The target is the C-terminal domain-containing RimP protein from Actinomycetes, a ribosome maturation factor.

Target sequence: MGRPLTSEKHFRRARGRKVHLTLTDGSQLVGRVGETRGDTIRLVVRDDRNRDWTVRELALDEIAKAVVQVEFSPPAQRELELATTGGCAGTEAAT

Starting binder, a helical minibinder of 91 residues: SNNEEEEEEIEEIVETYMPQLEKYFRKNPKHVAMVARKITGGKAKDIGEDMPIETQLKIMKRIVKKFMKDDEDALDKIQNAIIAAHAELNQ

Co-folded model of the target and the binder:
Amino acid sequence: MGRPLTSEKHFRRARGRKVHLTLTDGSQLVGRVGETRGDTIRLVVRDDRNRDWTVRELALDEIAKAVVQVEFSPPAQRELELATTGGCAGTEAAT
Amino acid sequence: SNNEEEEEEIEEIVETYMPQLEKYFRKNPKHVAMVARKITGGKAKDIGEDMPIETQLKIMKRIVKKFMKDDEDALDKIQNAIIAAHAELNQ
Repeated sequence: MGRPLTSEKHFRRARGRKVHLTLTDGSQLVGRVGETRGDTIRLVVRDDRNRDWTVRELALDEIAKAVVQVEFSPPAQRELELATTGGCAGTEAAT
Repeated sequence: SNNEEEEEEIEEIVETYMPQLEKYFRKNPKHVAMVARKITGGKAKDIGEDMPIETQLKIMKRIVKKFMKDDEDALDKIQNAIIAAHAELNQ
């Protein structure tokens, strides 16, 4: 019994890209794709209430539709850092 | 087969990404050839600014689909080309 590799690989190709998601409950979410971890993805989402970035983890089977968004400006550096590291603390201990 | 699943994934991305890209290019028709050259390393000589825009977009869709099959980083490179072309317009 195989997992839907199509969905996982889809998000790996979209890593670092902004996506518009429709979830299986019909709700919608926009964010920047981070690392995939087996059956989950990390999504960097703008929280307008806090004017800050948060990281959400979503199961692949919660996502009904994903559309990669065309962007015309580079991402904010802090947003990109969160998407690239998945919100983990830096690992610069070897410096 | 993994090959069929990969092709379906690429088609899904292309069918949802290209309409957005086409909308941008219709507003910025002079950028189509520029972006095509950036993502093909200068090999997209078939696109001319004198062509009807719909012909240019058809060629661009073919280029994008091929690039997606050939390069796992295609989306990143396409986005960088669009950003660079957009910045050039603002000079």

The site on the target comprised a basic helix (Lys9, His10, Arg12, Arg13), strand residues including Arg17, Val67 and Val68, and a loop running from Gln69 to Pro74. The binder met it mainly with helices 1 and 4. All structures and changes in binding were computed, and none was checked by measurement.

## Design 1: Ile13→Lys/Ile82→Phe

Binder Ile13 lay against target His10 and Arg13, and binder Ile82 against target Phe72. Introducing Lys and Phe gave a large predicted decline in binding. No reliable pose emerged, so charge repulsion from Lys and crowding by Phe remained only possibilities.

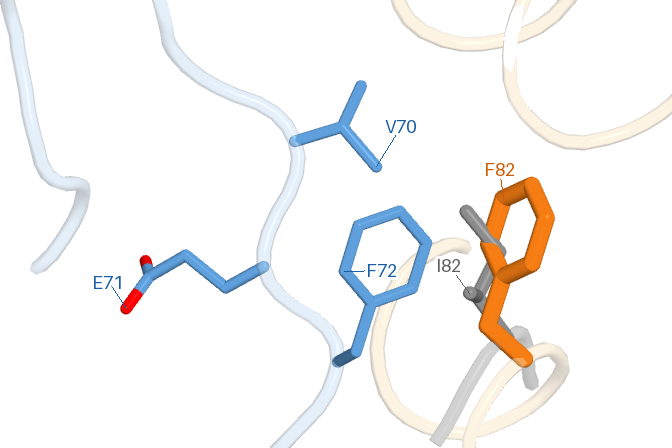
Ile82→Phe laid onto the earlier pose near target Val70, Glu71 and Phe72, with the old side chain gray, the new orange and target residues blue. Only one of the repeated predictions is pictured each time, with dashes for its possible hydrogen bonds; only those that persist from model to model count as bonds in the text.

## Design 2: Gln79→Asn

Gln79, in binder helix 4, touched target Arg17, Val70 and Glu71 and hydrogen-bonded to the Glu71 backbone. The outcome of shortening it was a predicted gain in binding. Asn gave up Val70 but kept the rest, suggesting that the shorter amide fitted this gap better. This became the working design.

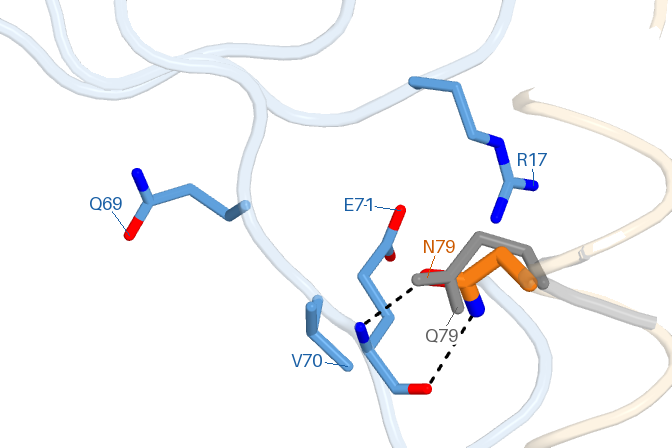
Gln79→Asn with target Arg17, Val70 and Glu71.

## Design 3: Glu6→Tyr/Met68→Trp

Binder Glu6 formed salt bridges with target Lys9 and Arg13, while Met68, in helix 3, grazed that arginine. These swaps were predicted to weaken binding and were dropped. Tyr touched target Lys9 and His10 and hydrogen-bonded to Arg13, and Trp reached target Val68, but binder Ile10 lost Arg13. The new contacts may not have repaid the lost charge pairing.

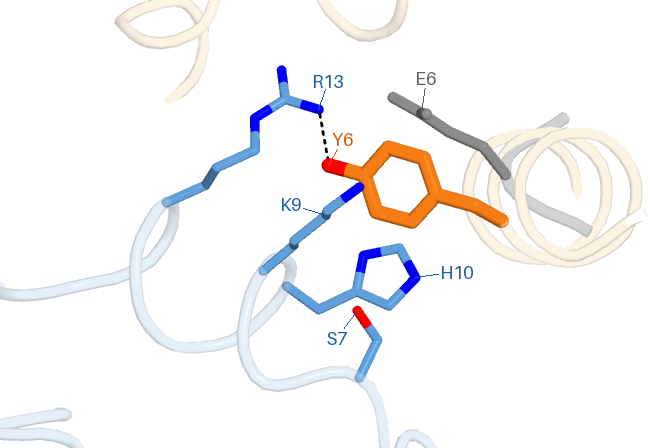
Glu6→Tyr with target Lys9, His10 and Arg13, the old binder laid onto the new pose.

## Design 4: Glu8→Ala/Asp76→Asn

Binder Glu8 had no lasting target contact, and Asp76, in helix 4, formed a salt bridge with target Arg17. Introducing both swaps improved predicted binding. Asn76 hydrogen-bonded to target Arg17 and the Arg15 backbone, and binder Leu75 also met Arg17. Unlike Asp, Asn can donate hydrogen bonds, which may have helped, although its effect was not isolated. Both swaps were kept.

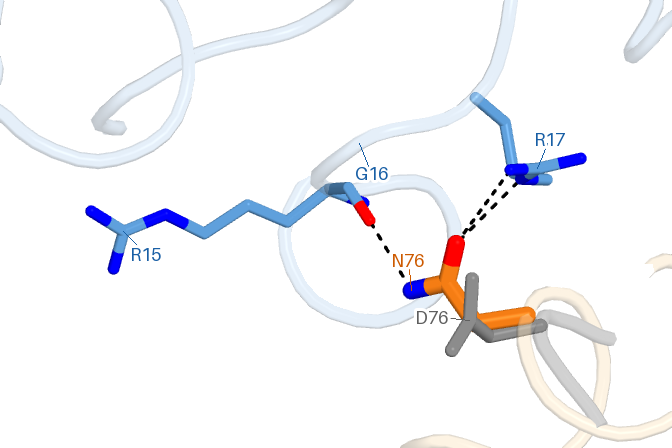
Asp76→Asn with target Arg15, Gly16 and Arg17.

## Design 5: Ile13→Val/Tyr24→Phe

In binder helix 1, Ile13 rested against target His10 and Arg13, and Tyr24 against target Phe72. The predicted outcome was a loss of binding, and the pair was discarded. Phe24 kept its partner, but Val13 only brushed target His10, and binder Ile82 lost target Phe72. Val may have been too short, though the missing hydroxyl could also have mattered.

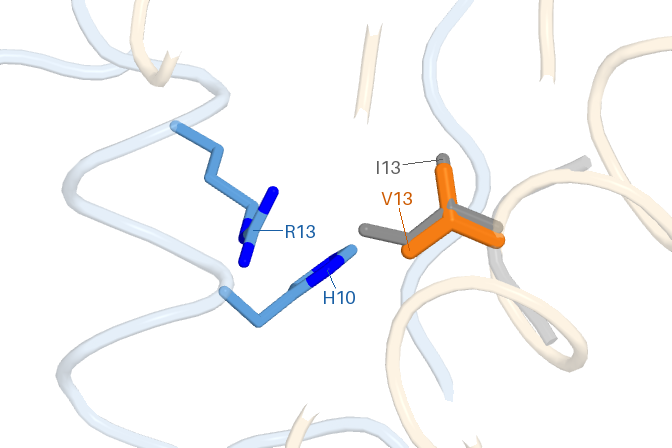
Ile13→Val with target His10 and Arg13.

## Design 6: Glu72→Asp/Leu75→Glu

Binder loop residue Glu72 paired with target Arg12, and Leu75 lay against target Arg13, Arg17 and Val68. These swaps were predicted to weaken binding and were not kept. Asp72 switched to target Arg13, and Glu75 retained only Arg17. Despite the nearby arginines, an acid probably suited this partly nonpolar patch less well than Leu.

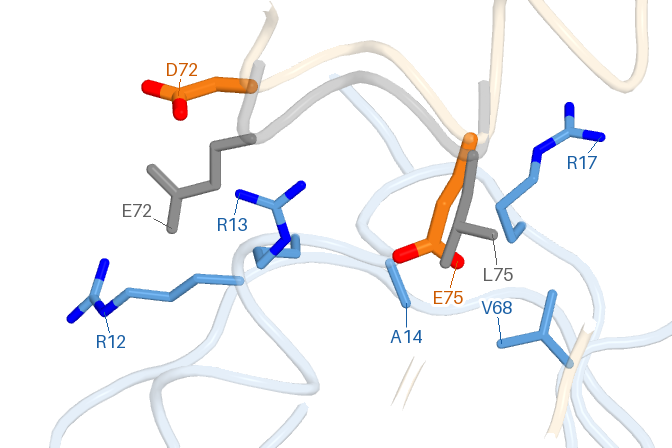
Glu72→Asp/Leu75→Glu with target Arg12, Arg13, Arg17 and Val68.

## Design 7: Ile13→Met/Pro19→Lys

In binder helix 1, Ile13 contacted target His10 and Arg13, whereas Pro19 had no steady partner. Introducing Met and Lys brought a predicted improvement, and both entered the working design. Met kept the same partners, Lys stayed clear of the target, and binder Glu6 gained contacts with target Lys9 and Arg13. Flexible Met may have fitted better, or removing Pro may have steadied the helix.

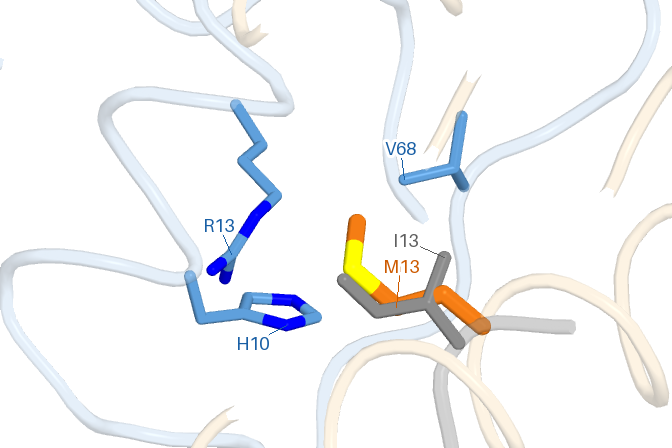
Ile13→Met with target His10, Arg13 and Val68.

## Design 8: Glu9→Arg/Tyr17→Phe

Binder Glu9 hydrogen-bonded to target Ser7 and His10 and paired with Arg13, while binder Tyr17 covered target Val68 and Val70. The outcome was a predicted loss of binding, so neither swap was retained. Phe17 kept both valines, but Arg9 turned toward target Pro4, Leu5 and Thr6, close to Arg3. Repulsion from this basic region was a plausible cause.

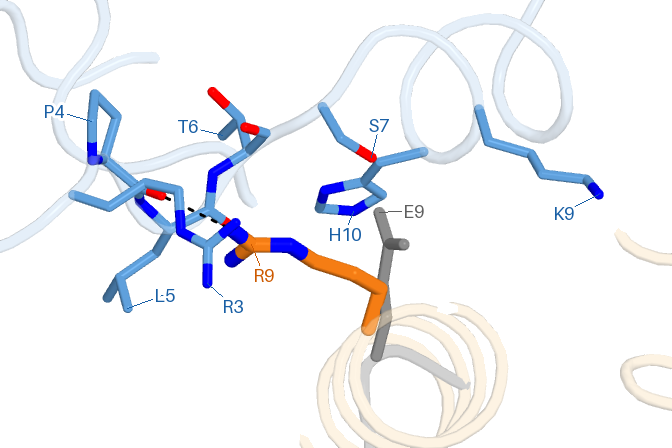
Glu9→Arg with target Arg3, Pro4, Leu5, Thr6, Ser7 and His10.

## Design 9: Met68→Phe

Met68, in binder helix 3, only skimmed target Arg13. Phe here was predicted to weaken binding and was set aside. A backbone hydrogen bond to target Arg13 appeared, while binder Glu6 lost its packing against that arginine. The ring may have disturbed local packing, but the contacts gave no clear explanation.

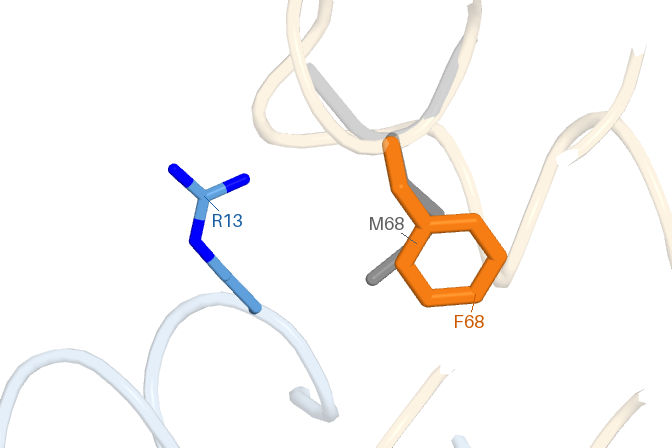
Met68→Phe with target Arg13.

## Design 10: Thr16→Glu/Ile82→Val

Binder Thr16 brushed target Val67, and binder Ile82 touched target Val70 and Phe72. Introducing Glu and Val produced no real shift in predicted binding, and the working design stood. Glu16 settled against target Val67, and Val82 kept only Phe72. A slightly smaller branched side chain appeared tolerable in this pairing.

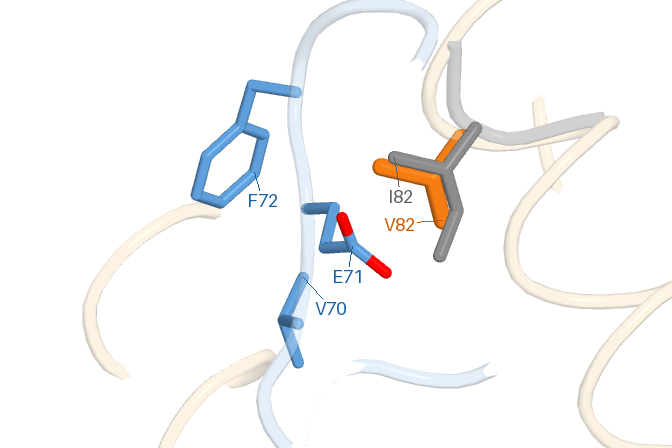
Ile82→Val with target Val70, Glu71 and Phe72.

## Design 11: Asn79→Asp

Binder Asn79 sat between target Arg17 and Glu71, hydrogen-bonding to the latter's backbone. The outcome of this swap was a large predicted loss of binding, and Asn was retained. Asp gained a salt bridge with target Arg17 but lost the backbone bond and lay near the like-charged Glu71. Those costs apparently outweighed the new ion pair.

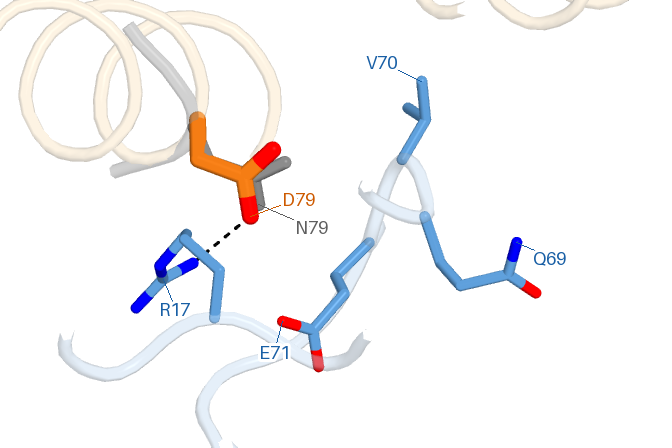
Asn79→Asp with target Arg17 and Glu71.

## Design 12: Thr16→Glu/Met60→Phe

Binder Thr16 lightly touched target Val67, and Met60, in helix 3, had no stable target contact. The swaps left predicted binding about as it was and were not adopted. Glu16 again met target Val67, apparently to little effect, and Phe60 stayed off the interface.

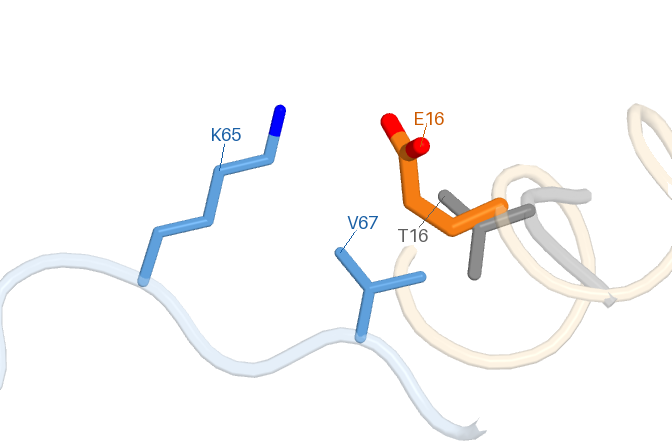
Thr16→Glu with target Lys65 and Val67.

## Design 13: Met68→Leu/Ile82→Ala

Binder Met68 grazed target Arg13, and binder Ile82 adjoined target Val70 and Phe72. Introducing Leu and Ala caused a steep predicted decline, and both were dropped. Ala82 kept only target Phe72, Leu68 remained peripheral, and binder Glu72 lost its salt bridge to target Arg12. Ala may have left too little nonpolar bulk, although Leu could have shared the blame.

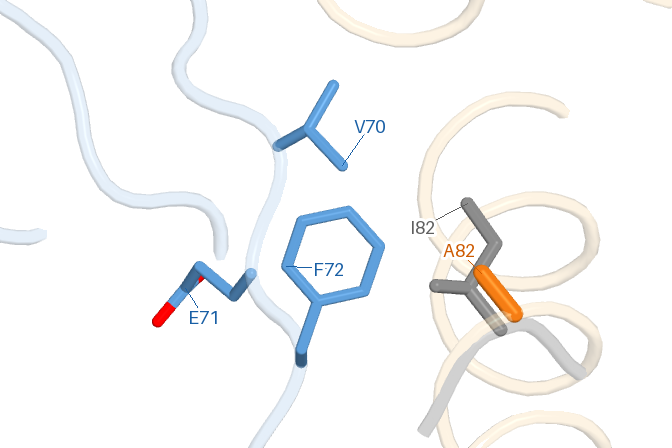
Ile82→Ala with target Val70, Glu71 and Phe72.

## Design 14: Glu9→Gln

Binder Glu9 made polar contacts with target Ser7, His10 and Arg13. The outcome of neutralizing it was no real change in predicted binding, so Glu stayed. Gln only skimmed target Ser7 and His10, suggesting that the acid's bonds added little overall, perhaps because water competed for them.

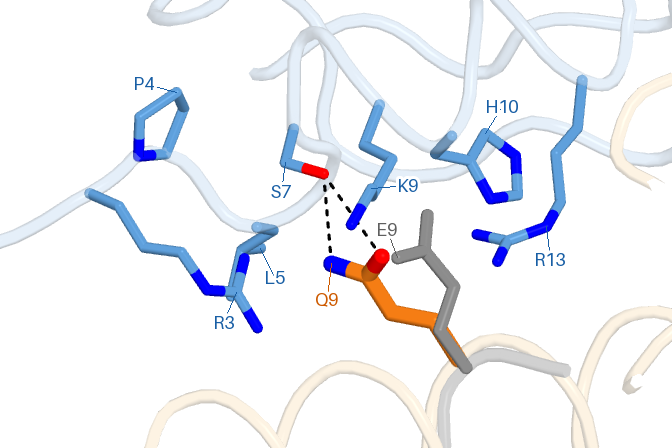
Glu9→Gln with target Ser7, His10 and Arg13.

## Design 15: Asn76→Phe

Binder Asn76 hydrogen-bonded to target Arg17 and the Arg15 backbone. Phe here was predicted to weaken binding greatly and was rejected. The ring lay against target Arg17 but could make neither bond. A new salt bridge from binder Asp73 to target Arg15 apparently did not compensate.

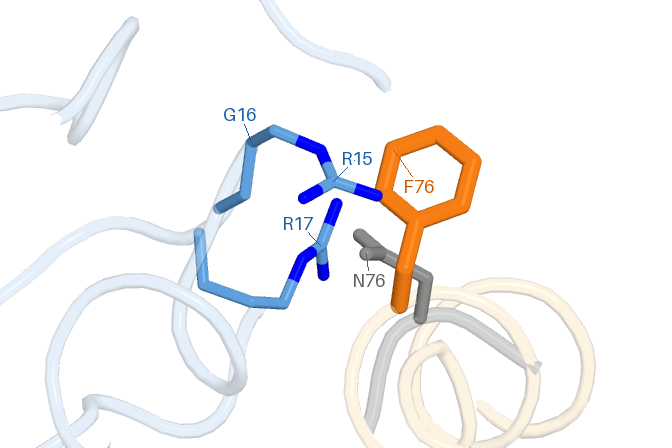
Asn76→Phe with target Arg15, Gly16 and Arg17.

## Design 16: Glu4→Pro/Thr16→Glu

Glu4, at the start of binder helix 1, had no regular target partner, and Thr16 brushed target Val67. Introducing Pro and Glu brought no appreciable shift in predicted binding, and neither was kept. Pro stayed clear of the target, and the closer contact of Glu16 with target Val67 again seemed unimportant.

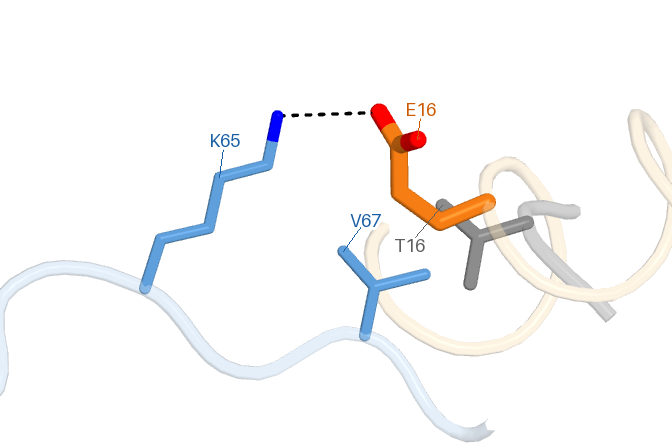
Thr16→Glu with target Lys65 and Val67.

## Design 17: Glu9→Gln/Glu12→Thr

Binder Glu9 bonded to target Ser7, His10 and Arg13, while binder Glu12 grazed target Leu5. The predicted outcome was essentially unchanged binding, and the working design stood. Gln9 made only glancing contacts and Thr12 no steady ones, suggesting that neither charge was essential.

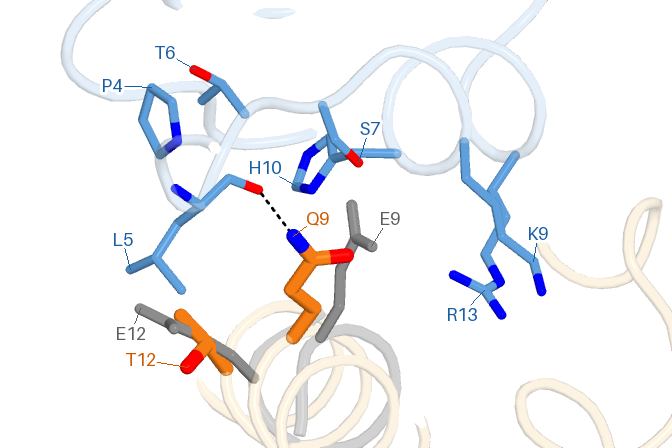
Glu9→Gln/Glu12→Thr with target Leu5, Ser7, His10 and Arg13.

## What the predictions favored

Design 7 was the best overall, carrying Glu8→Ala/Ile13→Met/Pro19→Lys/Asp76→Asn/Gln79→Asn. It had a confidently modelled interface and was predicted to bind far better than the starting binder.

Final sequence: SNNEEEEAEIEEMVETYMKQLEKYFRKNPKHVAMVARKITGGKAKDIGEDMPIETQLKIMKRIVKKFMKDDEDALNKINNAIIAAHAELNQ

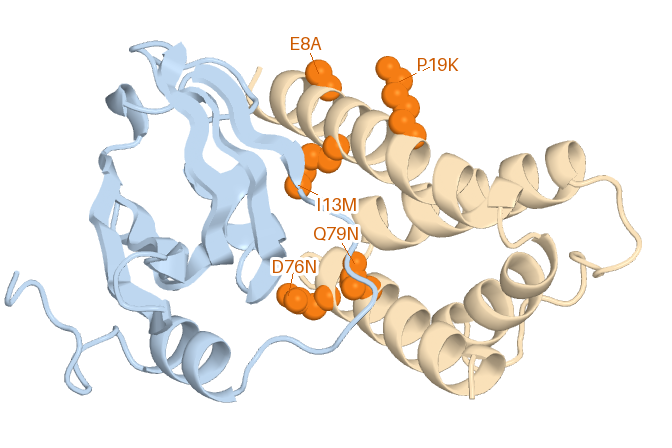
The final complex, with the target pale blue, the binder pale orange and side chains that differ from the start as orange spheres.

The predictions favored neutral amides at binder positions 76 and 79, hydrogen-bonded to the target backbone on either side of Arg17. Asn was preferred at both, while Phe76 and Asp79 were strongly disfavored.

Nonpolar contacts carried much of the remaining modelled interface. Binder Tyr17, Leu21, Tyr24, Leu75, Ile82, Ile83 and His86 covered the target from Val68 to Pro74, with Gln20 bonding to its backbone. Position 82 appeared to suit Ile or Val, and position 13 a long, uncharged side chain such as Met, although the evidence for both came from paired swaps.

Against the target's basic helix, the predictions favored keeping binder Glu6 and Glu72, again on paired evidence, while position 9 accepted Glu or Gln. Designs with a positive charge at binder position 9 or 13, an acid at 75 or any tested replacement of Met68 were all predicted to bind more weakly.